Q: The target is a [ribosomal protein bS18]-alanine N-acetyltransferase from Ruminococcus: MRQRADILIAGQEDIPEIVKIEEKYIPDGWSEKGFSDWLKNKNTVIFKAVEDGEIIGFVNGSWVLDEAELLNIAVVEKSRRKGVAAMLLEALEKFLREENAGKIFLEVREQNHVAISFYEKNGFEKNGLRKNYYSNPRDNGVLMMKKIKTGE

The starting binder is a nanobody: QVKLEESGGGLVQAGGSLRLSCAASERDSNIIAMAWFRQAPGAEREFVAVILWRSGSTYYADSVKGRFTISRDNAKVTVYLQMNNLKREDTAVYFCAVLAIPRGGGGSPLLDYWGQGTQVTVSS

Where do they meet?

A: The nanobody's binding loops, CDR1 to CDR3, cover target strands and loops that offer hydrophobic side chains (Trp38, Val64, Leu65, Leu71) and acidic ones (Asp66, Glu67, Glu69, Glu107). All structures and outcomes here are computed, not measured. Numbering is sequential along each chain and follows no antibody scheme.

Q: What do N30Q in CDR1 and L52W in CDR2 do?

A: The mutant greatly underperforms the start, our first baseline, in silico. Asn30 normally hydrogen-bonds to target Arg130 and Tyr133, and Leu52 rests against target Val64, Leu65 and Glu67. No reliable pose emerges; tryptophan may be too bulky, but either mutation could be responsible.

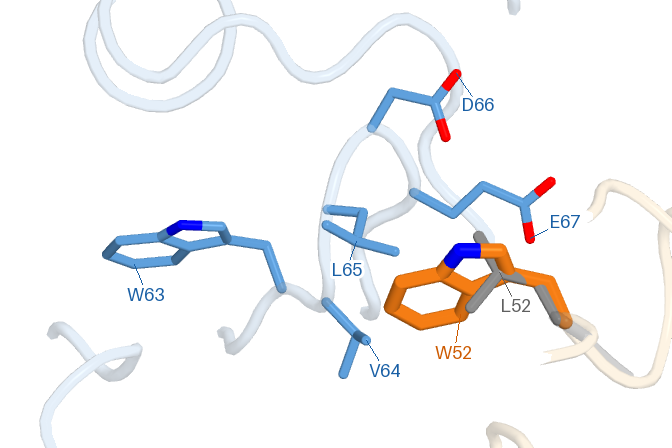
L52W overlaid on the baseline pose, with the old side chain gray, the new one orange and target Trp63 through Glu67 blue. Here and below, any dashes link polar atoms that lie close in one sampled model; the text goes by what most predictions agree on, which may be fewer bonds.

Q: What about Y59I in CDR2, with G105R and G106I in CDR3?

A: They are predicted to destabilize the complex severely. Baseline Tyr59 touches target Leu65 and hydrogen-bonds to Asp66, while the glycines bond backbone to backbone with target Asp28 and Gly29. The mutant cannot be placed confidently, perhaps because larger side chains disturb that loop.

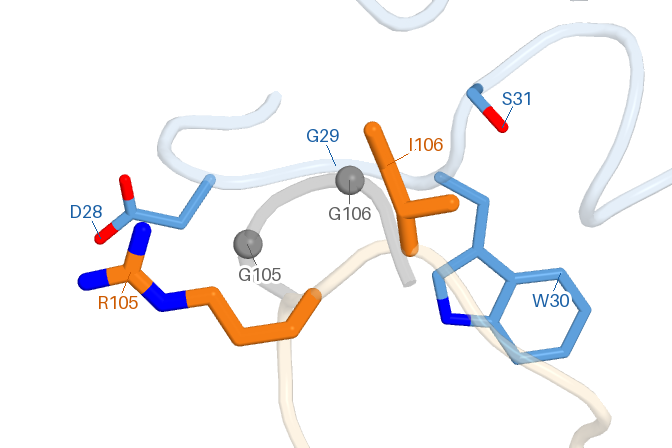
G106I and G105R near target Asp28 through Ser31.

Q: And R54Y alone, in CDR2?

A: It underperforms by a wide margin in silico, with no dependable pose. Arg54 forms salt bridges with target Glu69 and Glu107 and leans on Phe105 and Leu143. Tyrosine lacks the positive charge this acidic patch probably favors.

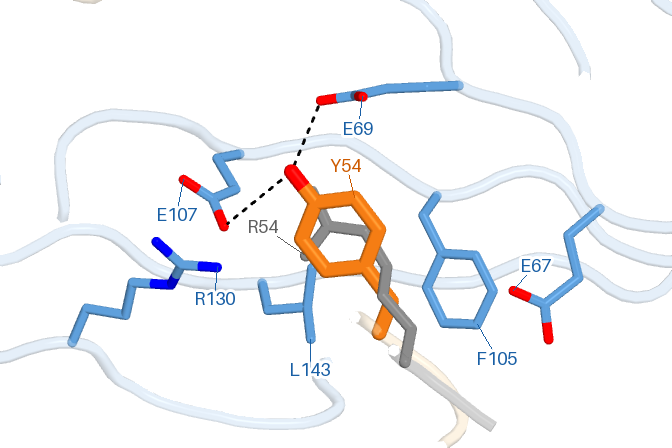
R54Y among target Glu69, Phe105, Glu107 and Leu143.

Q: How does S57K in CDR2 fare with L99R and L111S in CDR3?

A: This mutant outperforms the start in silico and becomes the baseline. Ser57 only grazes target Glu67, whereas Lys57 forms a salt bridge with target Asp66. Arg99 keeps leucine's contact with target Val64 and adds hydrogen bonds to the backbone of Lys42 and Trp63. Position 111 has no steady partner either way.

The pose shifts, bringing binder Ala33 against target Val64 and binder Leu110 against target Trp38 and Leu71, while Arg54 loses some packing. The new polar contacts plausibly help, though no mutation is isolated.

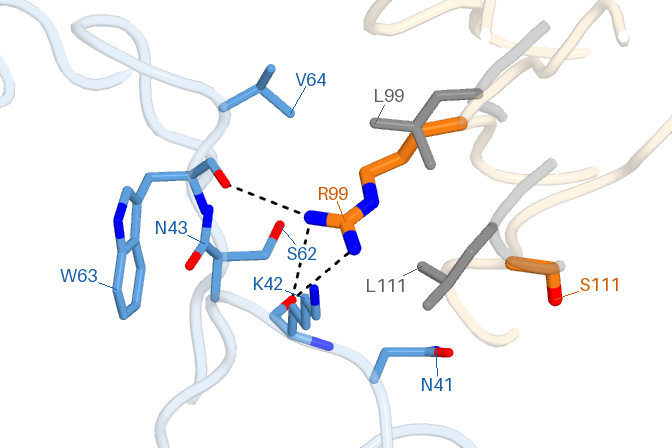
L99R and L111S near target Asn41, Lys42, Trp63 and Val64.

Q: What follows from L52P with CDR3's G105N and G107R?

A: Destabilization is predicted, so the baseline stays. Pro52 trades target Val64 and Glu67 for Leu65, and position 105 remains unengaged. Arg107 replaces glycine's glancing contacts with hydrogen bonds to target Asn72 and the Leu71 backbone. Losses elsewhere, including binder Arg99's packing against target Val64, may outweigh that gain.

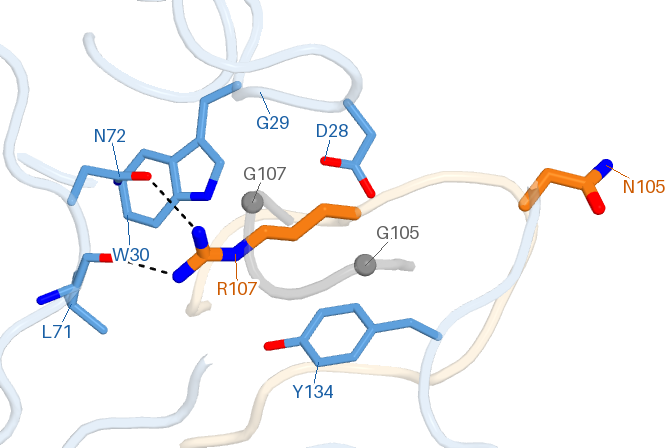
G107R and G105N near target Asp28, Trp30, Leu71 and Asn72.

Q: And G104R with P109E, both in CDR3?

A: Predicted stability is essentially unchanged, and neither is kept. Arg104 loses glycine's faint contact with target Asp28. Glu109 still meets target Trp30, as proline does, but no longer Gly34. Neither new charge finds a partner.

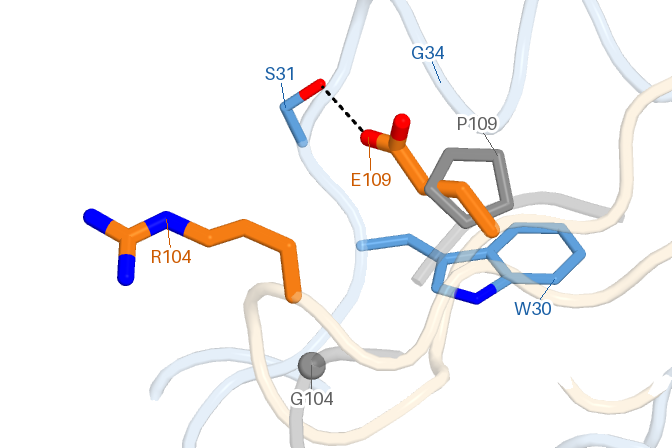
P109E and G104R with target Trp30, Ser31 and Gly34.

Q: What about V50T in CDR2, plus R103Y and G106S in CDR3?

A: The mutant underperforms in silico. Arg103 hydrogen-bonds to the backbone of target Asn132 and Tyr133, whereas tyrosine merely brushes Asn132. Binder Arg99 also loses its hydrogen bonds. Position 50 stays marginal, and Ser106's new contact with target Asp28 apparently cannot compensate.

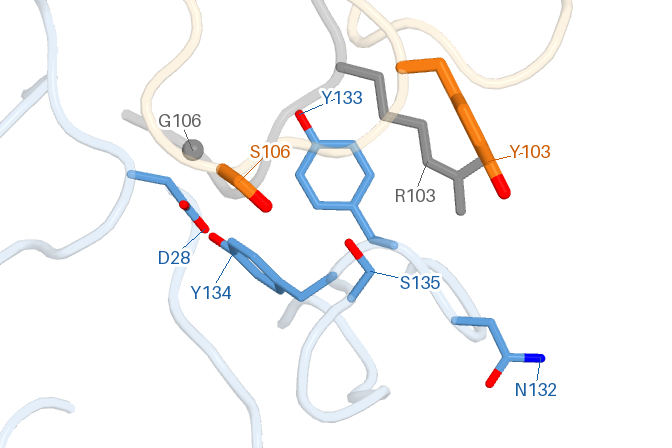
R103Y and G106S near target Asp28, Asn132 and Tyr133.

Q: How do L52H and R54N do together?

A: They are predicted to destabilize the complex greatly, leaving no trustworthy pose. Leu52's packing against target Val64 and Glu67 and Arg54's salt bridge to target Glu69 are both at stake. These polar replacements probably reproduce neither role well.

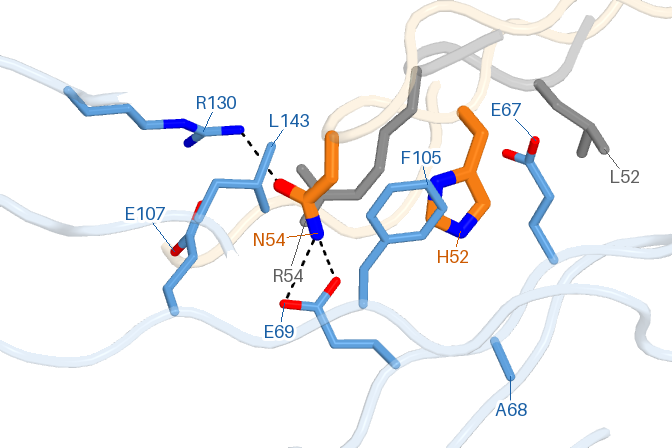
R54N and L52H near target Glu67, Glu69 and Phe105.

Q: And R54T with CDR3's I101F?

A: In silico, this pair underperforms heavily, and its placement is uncertain. Baseline Ile101 touches target Leu71, where phenylalanine might fit poorly. Losing Arg54's charge is also a likely cause, given R54Y.

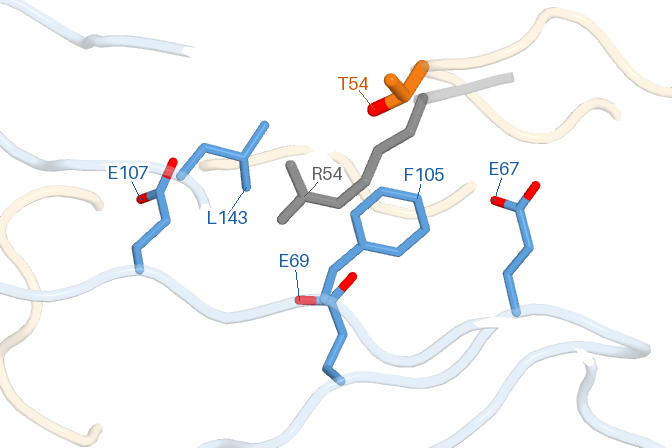
R54T overlaid on the baseline pose near target Glu69, Phe105 and Glu107.

Q: What happens with L52I, R103S and P109E?

A: A large destabilization is predicted, without a credible pose. P109E appears earlier in a neutral pair, so suspicion falls more on the others. Isoleucine branches differently against target Val64, and serine is probably too short to reach the target backbone at Tyr133.

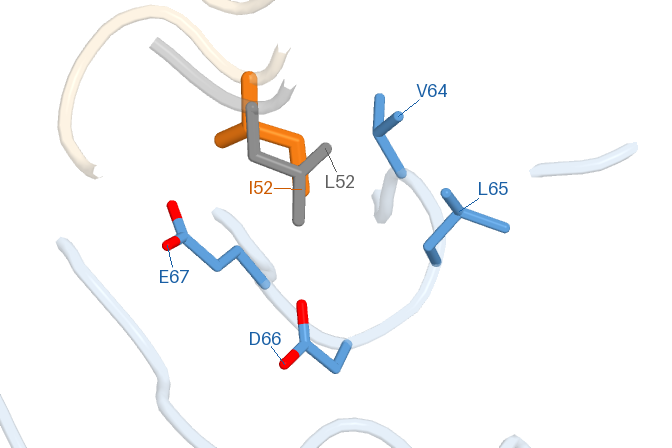
L52I beside target Val64 through Glu67.

Q: What about Y59V with G105P?

A: These are predicted to stabilize the complex, and both join the baseline. Val59 keeps contact with target Leu65 but gives up the hydrogen bond to Asp66. Pro105, like the glycine it replaces, has no steady partner. Binder Leu52 gains target Leu65, while Arg99 loses its hydrogen bonds. The contacts do not clearly explain the gain; proline may stiffen CDR3 usefully.

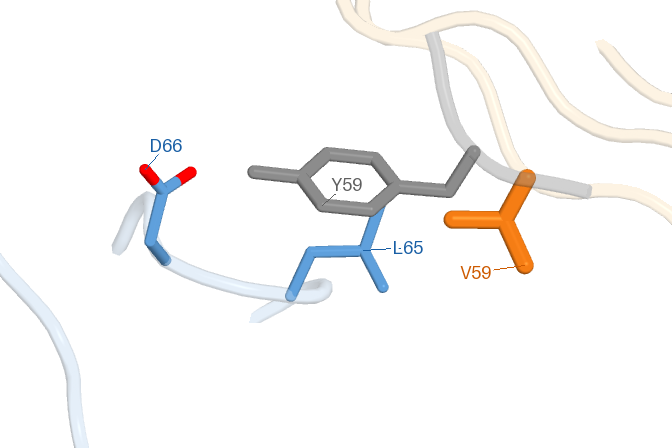
Y59V beside target Leu65 and Asp66.

Q: And G104R by itself?

A: It underperforms this baseline in silico. Gly104 has no steady contact, and arginine only skims target Asp28. Binder Arg99 and Ile101 actually regain contacts, so the interface offers no clear explanation.

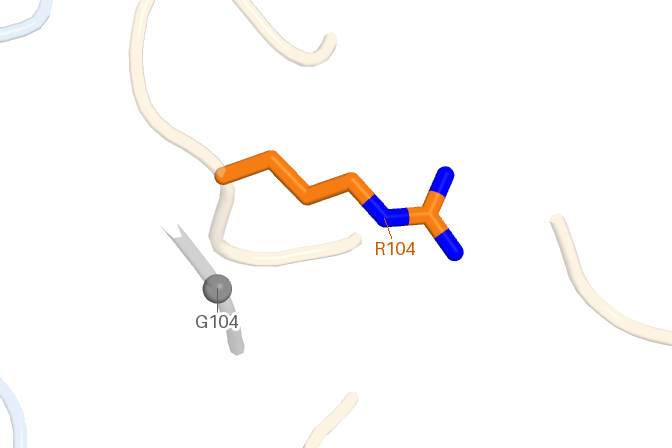
G104R, with no target residue close enough to draw.

Q: What does L110Q in CDR3 do?

A: The mutant outperforms the baseline in silico and replaces it. Glutamine retains leucine's contact with target Leu71, adds packing against Trp30, and hydrogen-bonds to Trp38 and Ser62. Its amide seems to suit the polar groups in this otherwise greasy patch. Binder Arg99 also recovers its bonds to the target backbone, and Ala33 returns to target Val64.

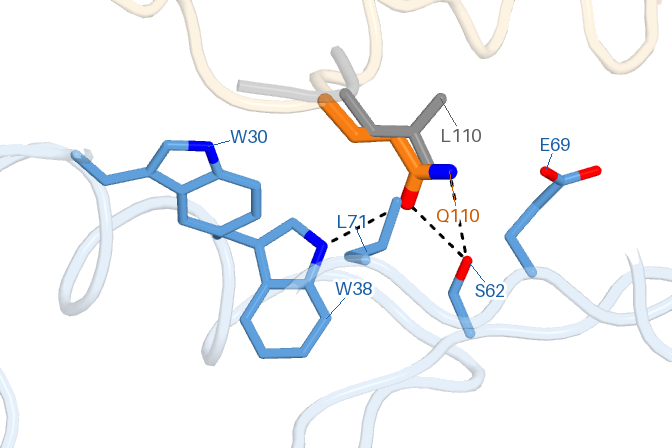
L110Q among target Trp30, Trp38, Ser62 and Leu71.

Q: How about P102K and S111L, both in CDR3?

A: The pair is predicted to destabilize the complex. Position 102 has no steady contact before or after, and either residue at 111 just grazes target Asn41. Contacts do not explain this; loop shape might.

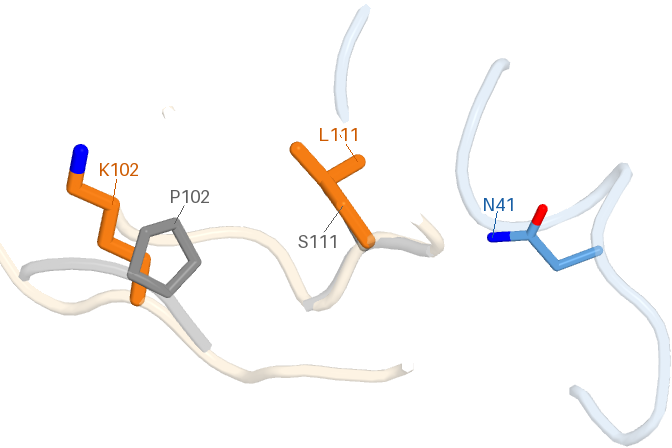
S111L and P102K with target Asn41.

Q: And P102K with P109S?

A: This mutant underperforms sharply in silico. Lys102 remains unengaged, while Ser109 keeps target Trp30 but loses Gly34. The pose shifts: binder Arg103 gains a salt bridge with target Glu107, and Arg99 loses its bond to target Trp63. Removing both prolines may loosen CDR3.

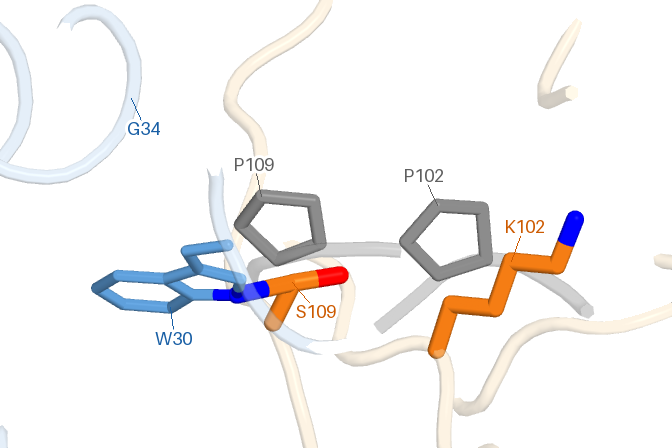
P109S and P102K with target Trp30 and Gly34.

Q: What comes of R103A, G107I and P109L?

A: Strong destabilization is predicted, and no convincing pose appears. Alanine cannot replace Arg103's hydrogen bond to target Tyr133. Isoleucine may crowd target Asp28 and Gly29, which Gly107 skirts, and leucine may alter Pro109's fit against target Trp30 and Gly34. Their effects cannot be separated.

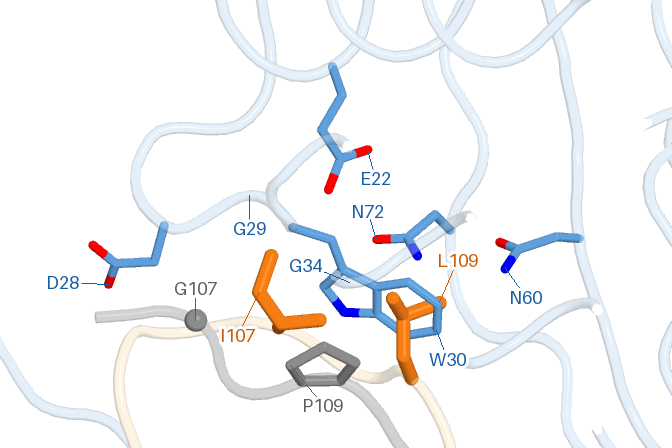
P109L and G107I overlaid on the baseline pose near target Asp28, Gly29, Trp30 and Gly34.

Q: Which design comes out best overall?

A: The one carrying S57K, Y59V, L99R, G105P, L110Q and L111S, which far outperforms the start in silico: QVKLEESGGGLVQAGGSLRLSCAASERDSNIIAMAWFRQAPGAEREFVAVILWRSGKTVYADSVKGRFTISRDNAKVTVYLQMNNLKREDTAVYFCAVRAIPRGPGGSPQSDYWGQGTQVTVSS

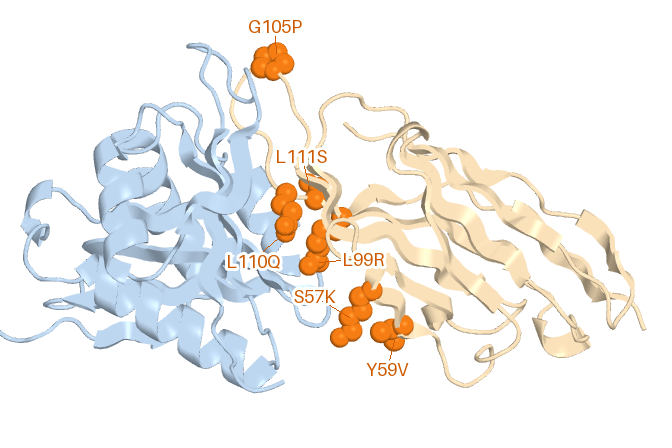
The final complex, with the target pale blue, the binder pale orange and mutated side chains as orange spheres.

Q: What does this target want from a binder?

A: In CDR2, the predictions favor positive charges at 54 and 57, facing target Glu69 and Asp66, with leucine at 52 and a hydrophobic residue at 59 covering the target's Val64 and Leu65 patch. Binder Asn30 and Ser55 add hydrogen bonds nearby.

In CDR3, they favor arginines at 99 and 103 that reach the target backbone, and glutamine at 110 to both pack and hydrogen-bond, the only gain traced to a single mutation.

They disfavor replacing Arg54. Mutants changing Leu52, Pro102, Arg103 or Gly107 also underperform in silico, although those mutations always come with others.